# Designing a nanobody against a Phycicoccus DUF6318 protein

An arginine on one of the target's helices stands out at this site, with four residues of the starting nanobody gathered around it. Beside it lie a hydrophobic patch and a stretch of strand. The target is a DUF6318 domain-containing protein from an unclassified Phycicoccus, possibly just one domain of it.

Target sequence: MAVPPAASKKTPEGAEAFARFYTESMDAAMVAGSSAEITALSLRSCNACTRLIKVVDERAAKGQHQEKRSFTLGASQLDPSSSNTRPIVEVLVTNAGGRIVDQEGVTVSKLGEERLNFRHTLAWRDGWRVEKSELIR

Starting nanobody: QVQLVESGGGLVQAGGSLRLSCAASGSIFDDMTMGWYRQAPGKERELVAAIYIGSGNTYYADSVKGRFTISRDNAKNTVYLQMNSLKPEDTAVYYCAANDFAYFKTYWGQGTQVTVSS

A model of the two together, with the target as the first chain:
Amino acid sequence: MAVPPAASKKTPEGAEAFARFYTESMDAAMVAGSSAEITALSLRSCNACTRLIKVVDERAAKGQHQEKRSFTLGASQLDPSSSNTRPIVEVLVTNAGGRIVDQEGVTVSKLGEERLNFRHTLAWRDGWRVEKSELIR
Amino acid sequence: QVQLVESGGGLVQAGGSLRLSCAASGSIFDDMTMGWYRQAPGKERELVAAIYIGSGNTYYADSVKGRFTISRDNAKNTVYLQMNSLKPEDTAVYYCAANDFAYFKTYWGQGTQVTVSS
């Protein structure tokens, strides 16, 4: 997935658009079985990003992936603690869950429905990058 | 993968204090958040306080700031909620939760009742 023009602006609105795009990219990575896009959009200092990348990569090494997209994004907002140099964005998600499947399409595990609030801290490095992420509810 | 066991709830008079404990079993990682939610009858579950495991940073709902303190004992893999100056409106079932970013998963405890009488 390419970063949308709206998410490439060094503004509060651009930061929010990027946080939403990154959240969509997490869902896409699980389905694609590829961590390349989220790796490019994450700073190495993001421990949560690194753990997510490891999950995707370990599944891919076993020939496994999430069967289909499962995120529906709800509201997002800039956190009151945001600054111009370090925006913090909360993104609400309903994750419908689904199945993790192998290369033959056999279910290896099931994921339940979750209501999630992702909190992304962003930094500008010739475009937005995720410096820190957390799941806060 | 992660199991949470709450304790410390009970009945207390307004102005009193309680300390809730949440013992976690399983793997706890630096990117996880642990916290306390509460649900009063007829209301939605709300986040009360949280602690980010890696940094130790904390969050509090406005309604509890200055009265509640979340803390963690790394050696015991336990998170605490110290509740001071309790009010009748704090009456709820309190749930411990652990949020695992990498798996998009929240683990919940069974809940513990806190009742604050006038």

All structures and binding outcomes here are computer predictions, not measurements. Numbering runs sequentially along each chain, without an antibody scheme. Edits are always in the nanobody, and the residues they contact belong to the target.

## Variant 1: positions 57, 99 and 106

The edits are asparagine 57 to arginine in CDR2, plus asparagine 99 to leucine and threonine 106 to isoleucine in CDR3. Asn57 has no stable contact, Asn99 rests on the target's Leu135, and Thr106 grazes Glu114.

Together they are predicted to strengthen binding, and this becomes the current lead. Arg57 forms a salt bridge with Glu134, despite the like charge of nearby Arg119. Leu99 spans Leu135, Ile136 and Arg137, while Ile106 meets Leu116. Broader hydrophobic contact along the strands probably helps, though no edit can be credited alone.

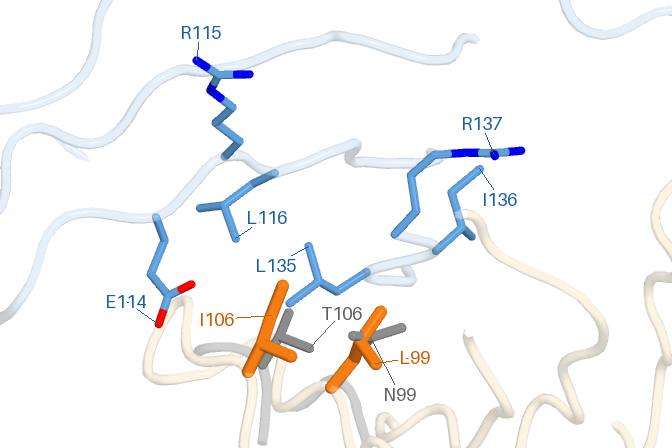
Asparagine 99 to leucine and threonine 106 to isoleucine, with old side chains gray, new ones orange, and target residues including Leu116 and Leu135 blue. Here and below, any dashes link polar atoms that lie close in one sampled model; the discussion ignores those that don't recur across predictions.

## Variant 2: positions 31, 99 and 101

Next come aspartate 31 to asparagine, leucine 99 to tyrosine and phenylalanine 101 to leucine. Asp31, in CDR1, touches Ala48 and pairs with the target's helical arginine, Arg51. Leu99 follows the strand, and Phe101 bridges helices and strands, touching Met26, Ala48, Leu52, Phe118, Ser133 and Glu134.

Predicted binding weakens sharply, and no reliable complex emerges. Neutralizing Asp31 removes a charge partner for Arg51, which may contribute.

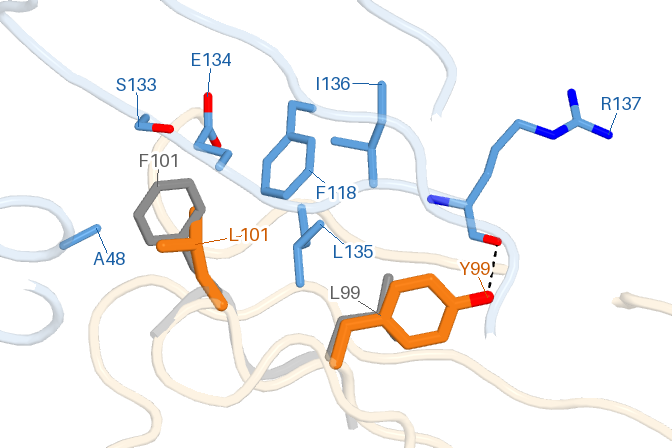
Phenylalanine 101 to leucine and leucine 99 to tyrosine, near target Phe118 and Leu135.

## Variant 3: positions 52, 100 and 101

This variant takes tyrosine 52 to arginine, aspartate 100 to tyrosine and phenylalanine 101 to leucine. Tyr52, in CDR2, lies against Glu134 and Ile136. Asp100 makes a second salt bridge to Arg51, and Phe101 spans helices and strands.

The combination is predicted to weaken binding greatly, leaving the nanobody's placement uncertain. Again Arg51 loses an acidic partner, but Leu101 is also common to both variants, so either could be responsible.

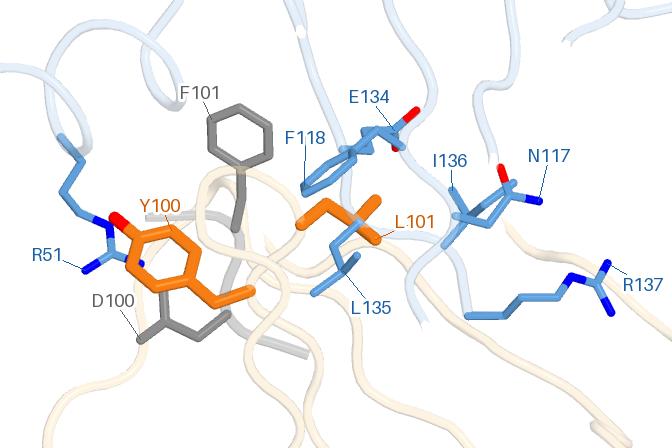
Phenylalanine 101 to leucine and aspartate 100 to tyrosine, overlaid on the earlier pose near target Arg51 and Phe118.

## Variant 4: positions 52, 99 and 104

Here the edits are tyrosine 52 to glycine, leucine 99 to asparagine and phenylalanine 104 to leucine. Tyr52 and Leu99 flank the target's Ile136. Phe104, in CDR3, sits in the hydrophobic patch of Met26, Met30, Leu52, Phe71 and Phe118.

A large weakening of binding is predicted. Leu104 reaches only the two phenylalanines, Gly52 scarcely meets Glu134, and the nanobody's Arg57 loses its salt bridge. Asn99 hydrogen-bonds to the backbone of Leu135 and Ile136, but the added polar contacts apparently cannot replace the lost packing.

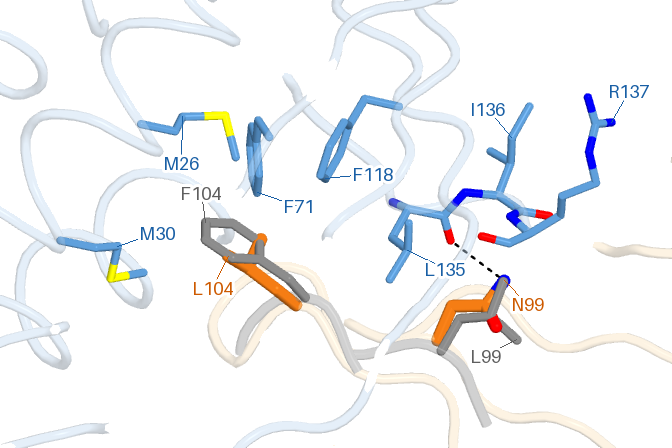
Phenylalanine 104 to leucine and leucine 99 to asparagine, with target Met26, Met30, Phe71 and Leu135.

## Variant 5: positions 59, 101 and 104

The edits are tyrosine 59 to histidine, phenylalanine 101 to proline and phenylalanine 104 to tyrosine. Tyr59, in CDR2, only brushes Arg137, while both phenylalanines contact the hydrophobic patch.

These are predicted to weaken binding. Tyr104 keeps its predecessor's neighbors and hydrogen-bonds to the Met26 backbone. Pro101 touches just Ala48, Glu134 and Leu135, and His59 makes no lasting contact. Proline's shorter reach is a plausible cause, as is the cost of burying a hydroxyl at 104.

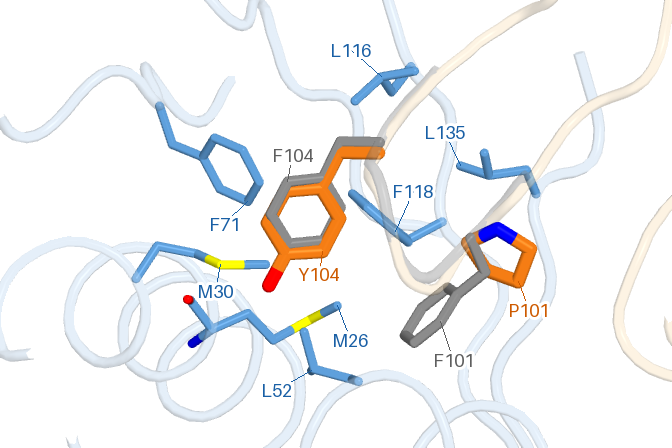
Phenylalanine 104 to tyrosine and phenylalanine 101 to proline, beside target Met26, Leu52 and Phe118.

## Variant 6: positions 33, 101 and 106

Now we have threonine 33 to methionine, phenylalanine 101 to glutamine and isoleucine 106 to lysine. Thr33, in CDR1, hydrogen-bonds to the Leu135 backbone, Phe101 lies between helices and strands, and Ile106 leans on Leu116.

The set is predicted to strengthen binding, so all three edits carry into the current lead. Gln101 lies against Phe118 and Ser133 through Leu135, hydrogen-bonding to Ser133 and the Glu134 backbone. Lys106 makes a backbone hydrogen bond with Glu114 and bonds to the backbones of Arg115 and Arg137. Met33 makes only light contact, and the nanobody's Lys105 loses its salt bridge to Glu114. Long polar side chains seem to suit the exposed backbone here.

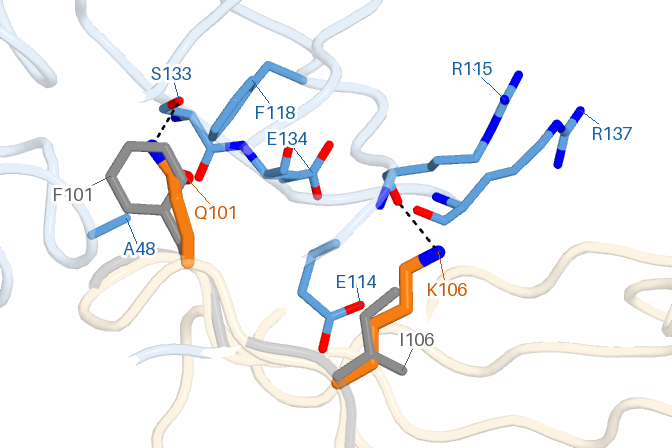
Phenylalanine 101 to glutamine and isoleucine 106 to lysine, with target Glu114, Arg115, Ser133 and Glu134.

## Variant 7: positions 29, 100 and 106

This one combines phenylalanine 29 to valine, aspartate 100 to proline and lysine 106 to methionine. Phe29, in CDR1, rests against Arg51, Asp100 pairs with that arginine, and Lys106 bonds to the target backbone.

Binding is predicted to weaken severely, with no dependable pose. Proline cannot form the salt bridge and methionine lacks lysine's amine, so two polar anchors may go at once.

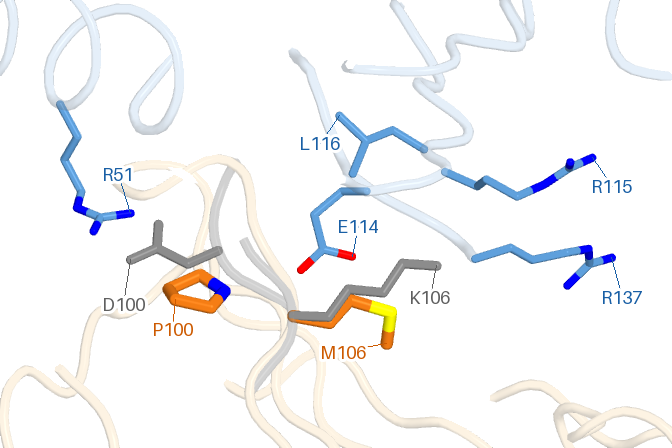
Lysine 106 to methionine and aspartate 100 to proline, overlaid on the earlier pose near target Arg51 and Glu114.

## Variant 8: positions 29, 59 and 106

The edits are phenylalanine 29 to leucine, tyrosine 59 to glutamine and lysine 106 to arginine. The old residues respectively touch Arg51, skim Arg137, and bond to Glu114, Arg115 and Arg137.

The prediction is that they weaken binding. Leu29 still meets Arg51, and Gln59 stays peripheral. Arg106 gains a salt bridge with Glu114 but drops the Arg115 bond, while the nanobody's Leu99 loses Arg137. Lysine's smaller tip may fit better, although the contacts give no clear explanation.

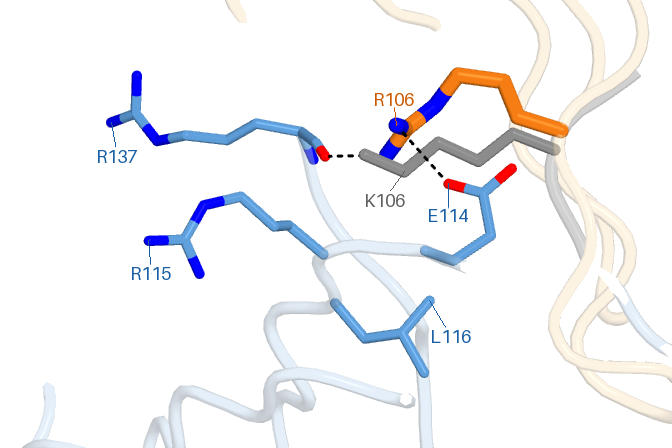
Lysine 106 to arginine, with target Glu114, Arg115, Leu116 and Arg137.

## Variant 9: positions 31, 59 and 100

Here we take aspartate 31 to histidine, tyrosine 59 to tryptophan and aspartate 100 to asparagine. Both aspartates pair with Arg51, and Asp31 also touches Asn47 and Ala48. Tyr59 skims Arg137.

Predicted binding weakens drastically, and the complex cannot be modelled reliably. Removing both negative charges from around Arg51 is the likeliest reason.

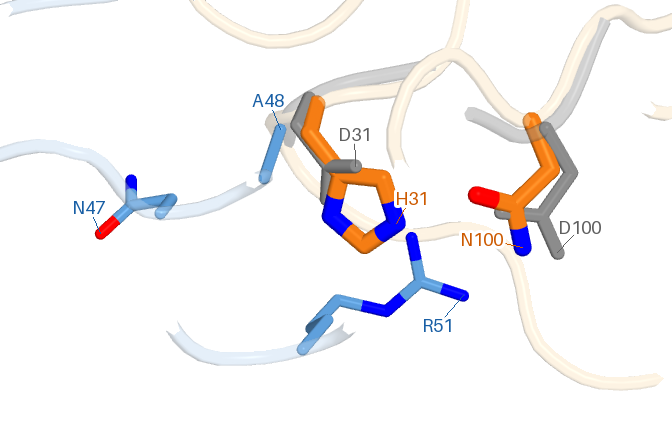
Aspartate 31 to histidine and aspartate 100 to asparagine, overlaid on the earlier pose beside target Asn47, Ala48 and Arg51.

## Variant 10: positions 59, 101 and 104

The edits are tyrosine 59 to methionine, glutamine 101 to phenylalanine and phenylalanine 104 to asparagine. Tyr59 is peripheral, Gln101 bonds to Ser133 and Glu134, and Phe104 fills the hydrophobic patch, now including Leu116.

This is predicted to weaken binding heavily, and no convincing pose results. Earlier leads accommodate Phe101, so suspicion falls mainly on Asn104, a small polar residue facing greasy neighbors.

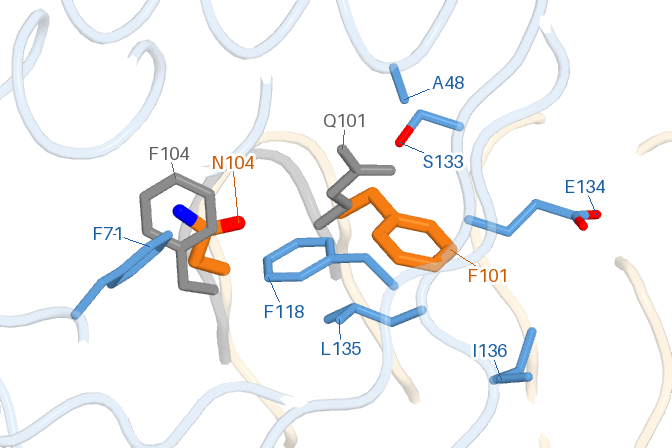
Glutamine 101 to phenylalanine and phenylalanine 104 to asparagine, overlaid on the earlier pose near target Phe71, Phe118 and Ser133.

## Variant 11: positions 33, 57 and 59

Next are methionine 33 to tryptophan, arginine 57 to tryptophan and tyrosine 59 to aspartate. Met33 grazes Leu135 and Ile136, Arg57 pairs with Glu134, and Tyr59 brushes Arg137.

Predicted binding is essentially unchanged, and the current lead stays. Trp33 hydrogen-bonds to Glu134 and rests on Ile136, Asp59 forms a salt bridge with Arg137, and Trp57 finds no stable partner. Gains and losses may cancel, or these positions may matter little.

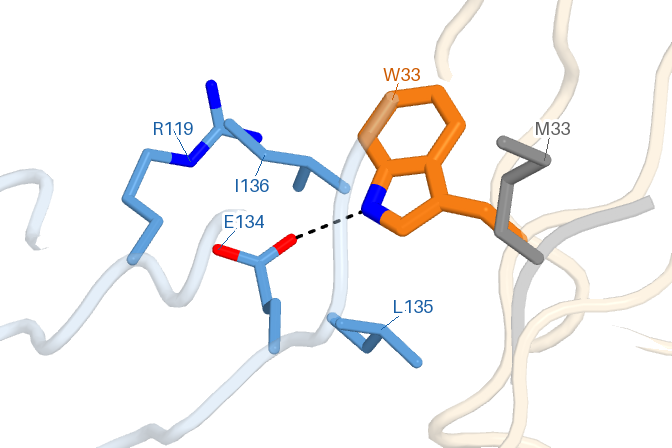
Methionine 33 to tryptophan, with target Arg119, Glu134, Leu135 and Ile136.

## Variant 12: positions 29, 57 and 103

This variant has phenylalanine 29 to tryptophan, arginine 57 to lysine and tyrosine 103 to aspartate. Phe29 touches Arg51, Arg57 pairs with Glu134, and Tyr103, in CDR3, covers the target's Val55.

The trio is predicted to weaken binding. Trp29 retains the Arg51 contact, but neither Lys57 nor Asp103 holds onto the target, and the nanobody's Gln101 and Lys106 each lose a hydrogen bond. Uncovering nonpolar Val55 may be part of the cost.

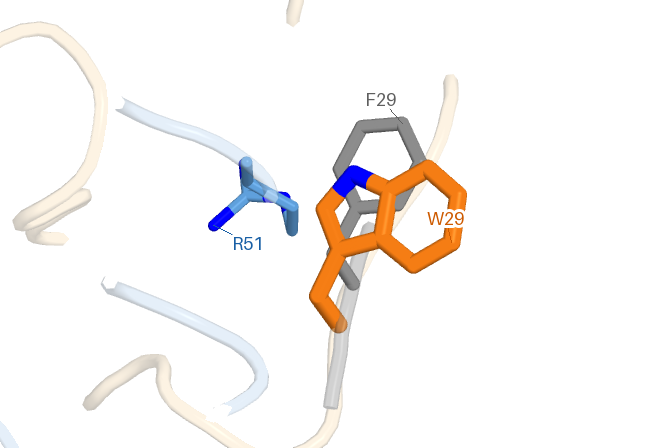
Phenylalanine 29 to tryptophan, next to target Arg51.

## Variant 13: positions 55, 99 and 106

The edits are serine 55 to tyrosine, leucine 99 to methionine and lysine 106 to serine. Ser55, in CDR2, just reaches the target's Lys132. Leu99 lies on Leu135 and Arg137, and Lys106 bonds to the backbone.

They are predicted to weaken binding markedly, with no trustworthy placement. Serine is probably too short for lysine's bonds, but the starting design docks with threonine there, so the size of the loss is unexplained.

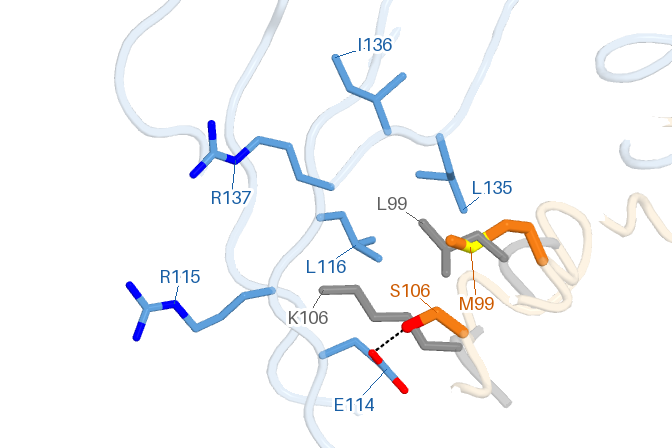
Lysine 106 to serine and leucine 99 to methionine, with target Glu114, Arg115, Leu135 and Arg137.

## Variant 14: positions 31, 33 and 57

Here the edits are aspartate 31 to leucine, methionine 33 to phenylalanine and arginine 57 to serine. Asp31 pairs with Arg51, Met33 grazes Leu135 and Ile136, and Arg57 pairs with Glu134.

A steep weakening of binding is predicted, and the pose is unresolved. Since variant 11 tolerates edits at 33 and 57, losing Asp31 is the stronger suspect.

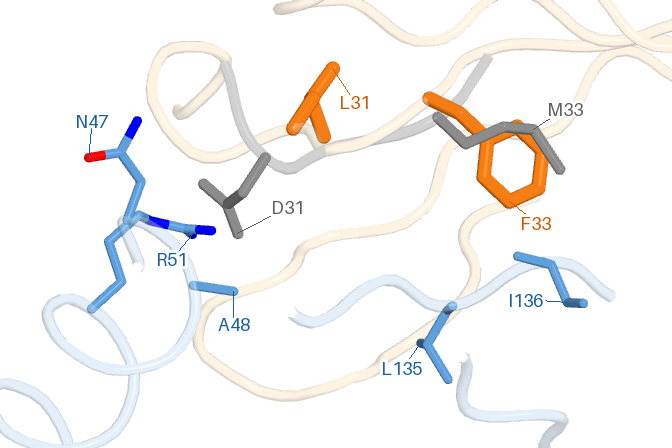
Aspartate 31 to leucine and methionine 33 to phenylalanine, overlaid on the earlier pose near target Arg51 and Ile136.

## Variant 15: positions 52, 57 and 102

This variant takes tyrosine 52 to lysine, arginine 57 to tryptophan and alanine 102 to isoleucine. Tyr52 lies on Glu134 and Ile136, Arg57 pairs with Glu134, and Ala102, in CDR3, sits against Arg51.

The edits are predicted to weaken binding substantially, and no reliable complex forms. Trp57 is tolerated in variant 11, which points toward the lost ring at 52 or crowding of Arg51 by isoleucine.

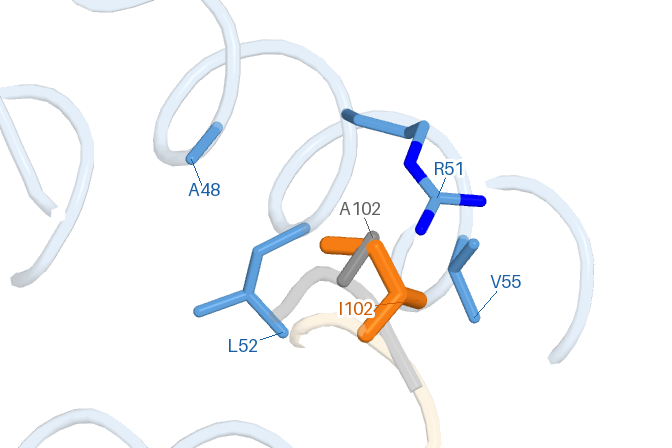
Alanine 102 to isoleucine, with target Ala48, Arg51, Leu52 and Val55.

## What the target wants

The best design is variant 6, carrying Met33, Arg57, Leu99, Gln101 and Lys106. It has a confidently modelled interface and is predicted to bind far more strongly than the start.

Final nanobody: QVQLVESGGGLVQAGGSLRLSCAASGSIFDDMMMGWYRQAPGKERELVAAIYIGSGRTYYADSVKGRFTISRDNAKNTVYLQMNSLKPEDTAVYYCAALDQAYFKKYWGQGTQVTVSS

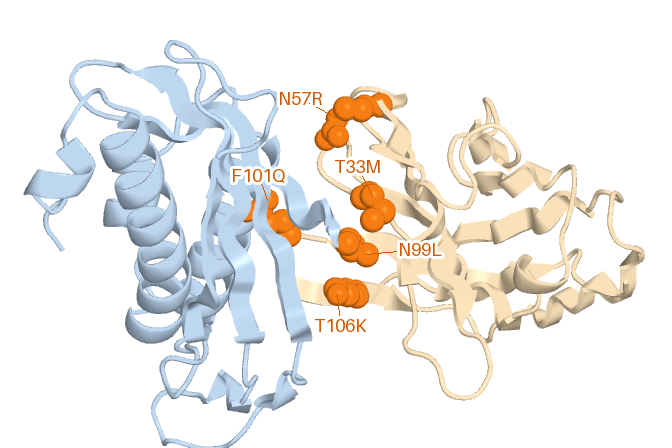
The final complex, with the target pale blue, the nanobody pale orange, and side chains that differ from the start as orange spheres.

Because the edits come in threes, each preference is an inference. The predictions favor acidic nanobody residues at 31 and 100 around the target's Arg51, with Phe29 and a small Ala102 alongside. They favor phenylalanine at 104 for the hydrophobic patch and tyrosine at 103 over the target's Val55. Along the strands, they favor the nanobody's Tyr52 and Leu99 for packing, and Gln101 and Lys106 for hydrogen bonds to the backbone. Positions 33, 57 and 59 look more forgiving.

The modelled results argue against removing either aspartate, putting a smaller or more polar residue at 104, or giving up the ring at 52 or the lysine at 106.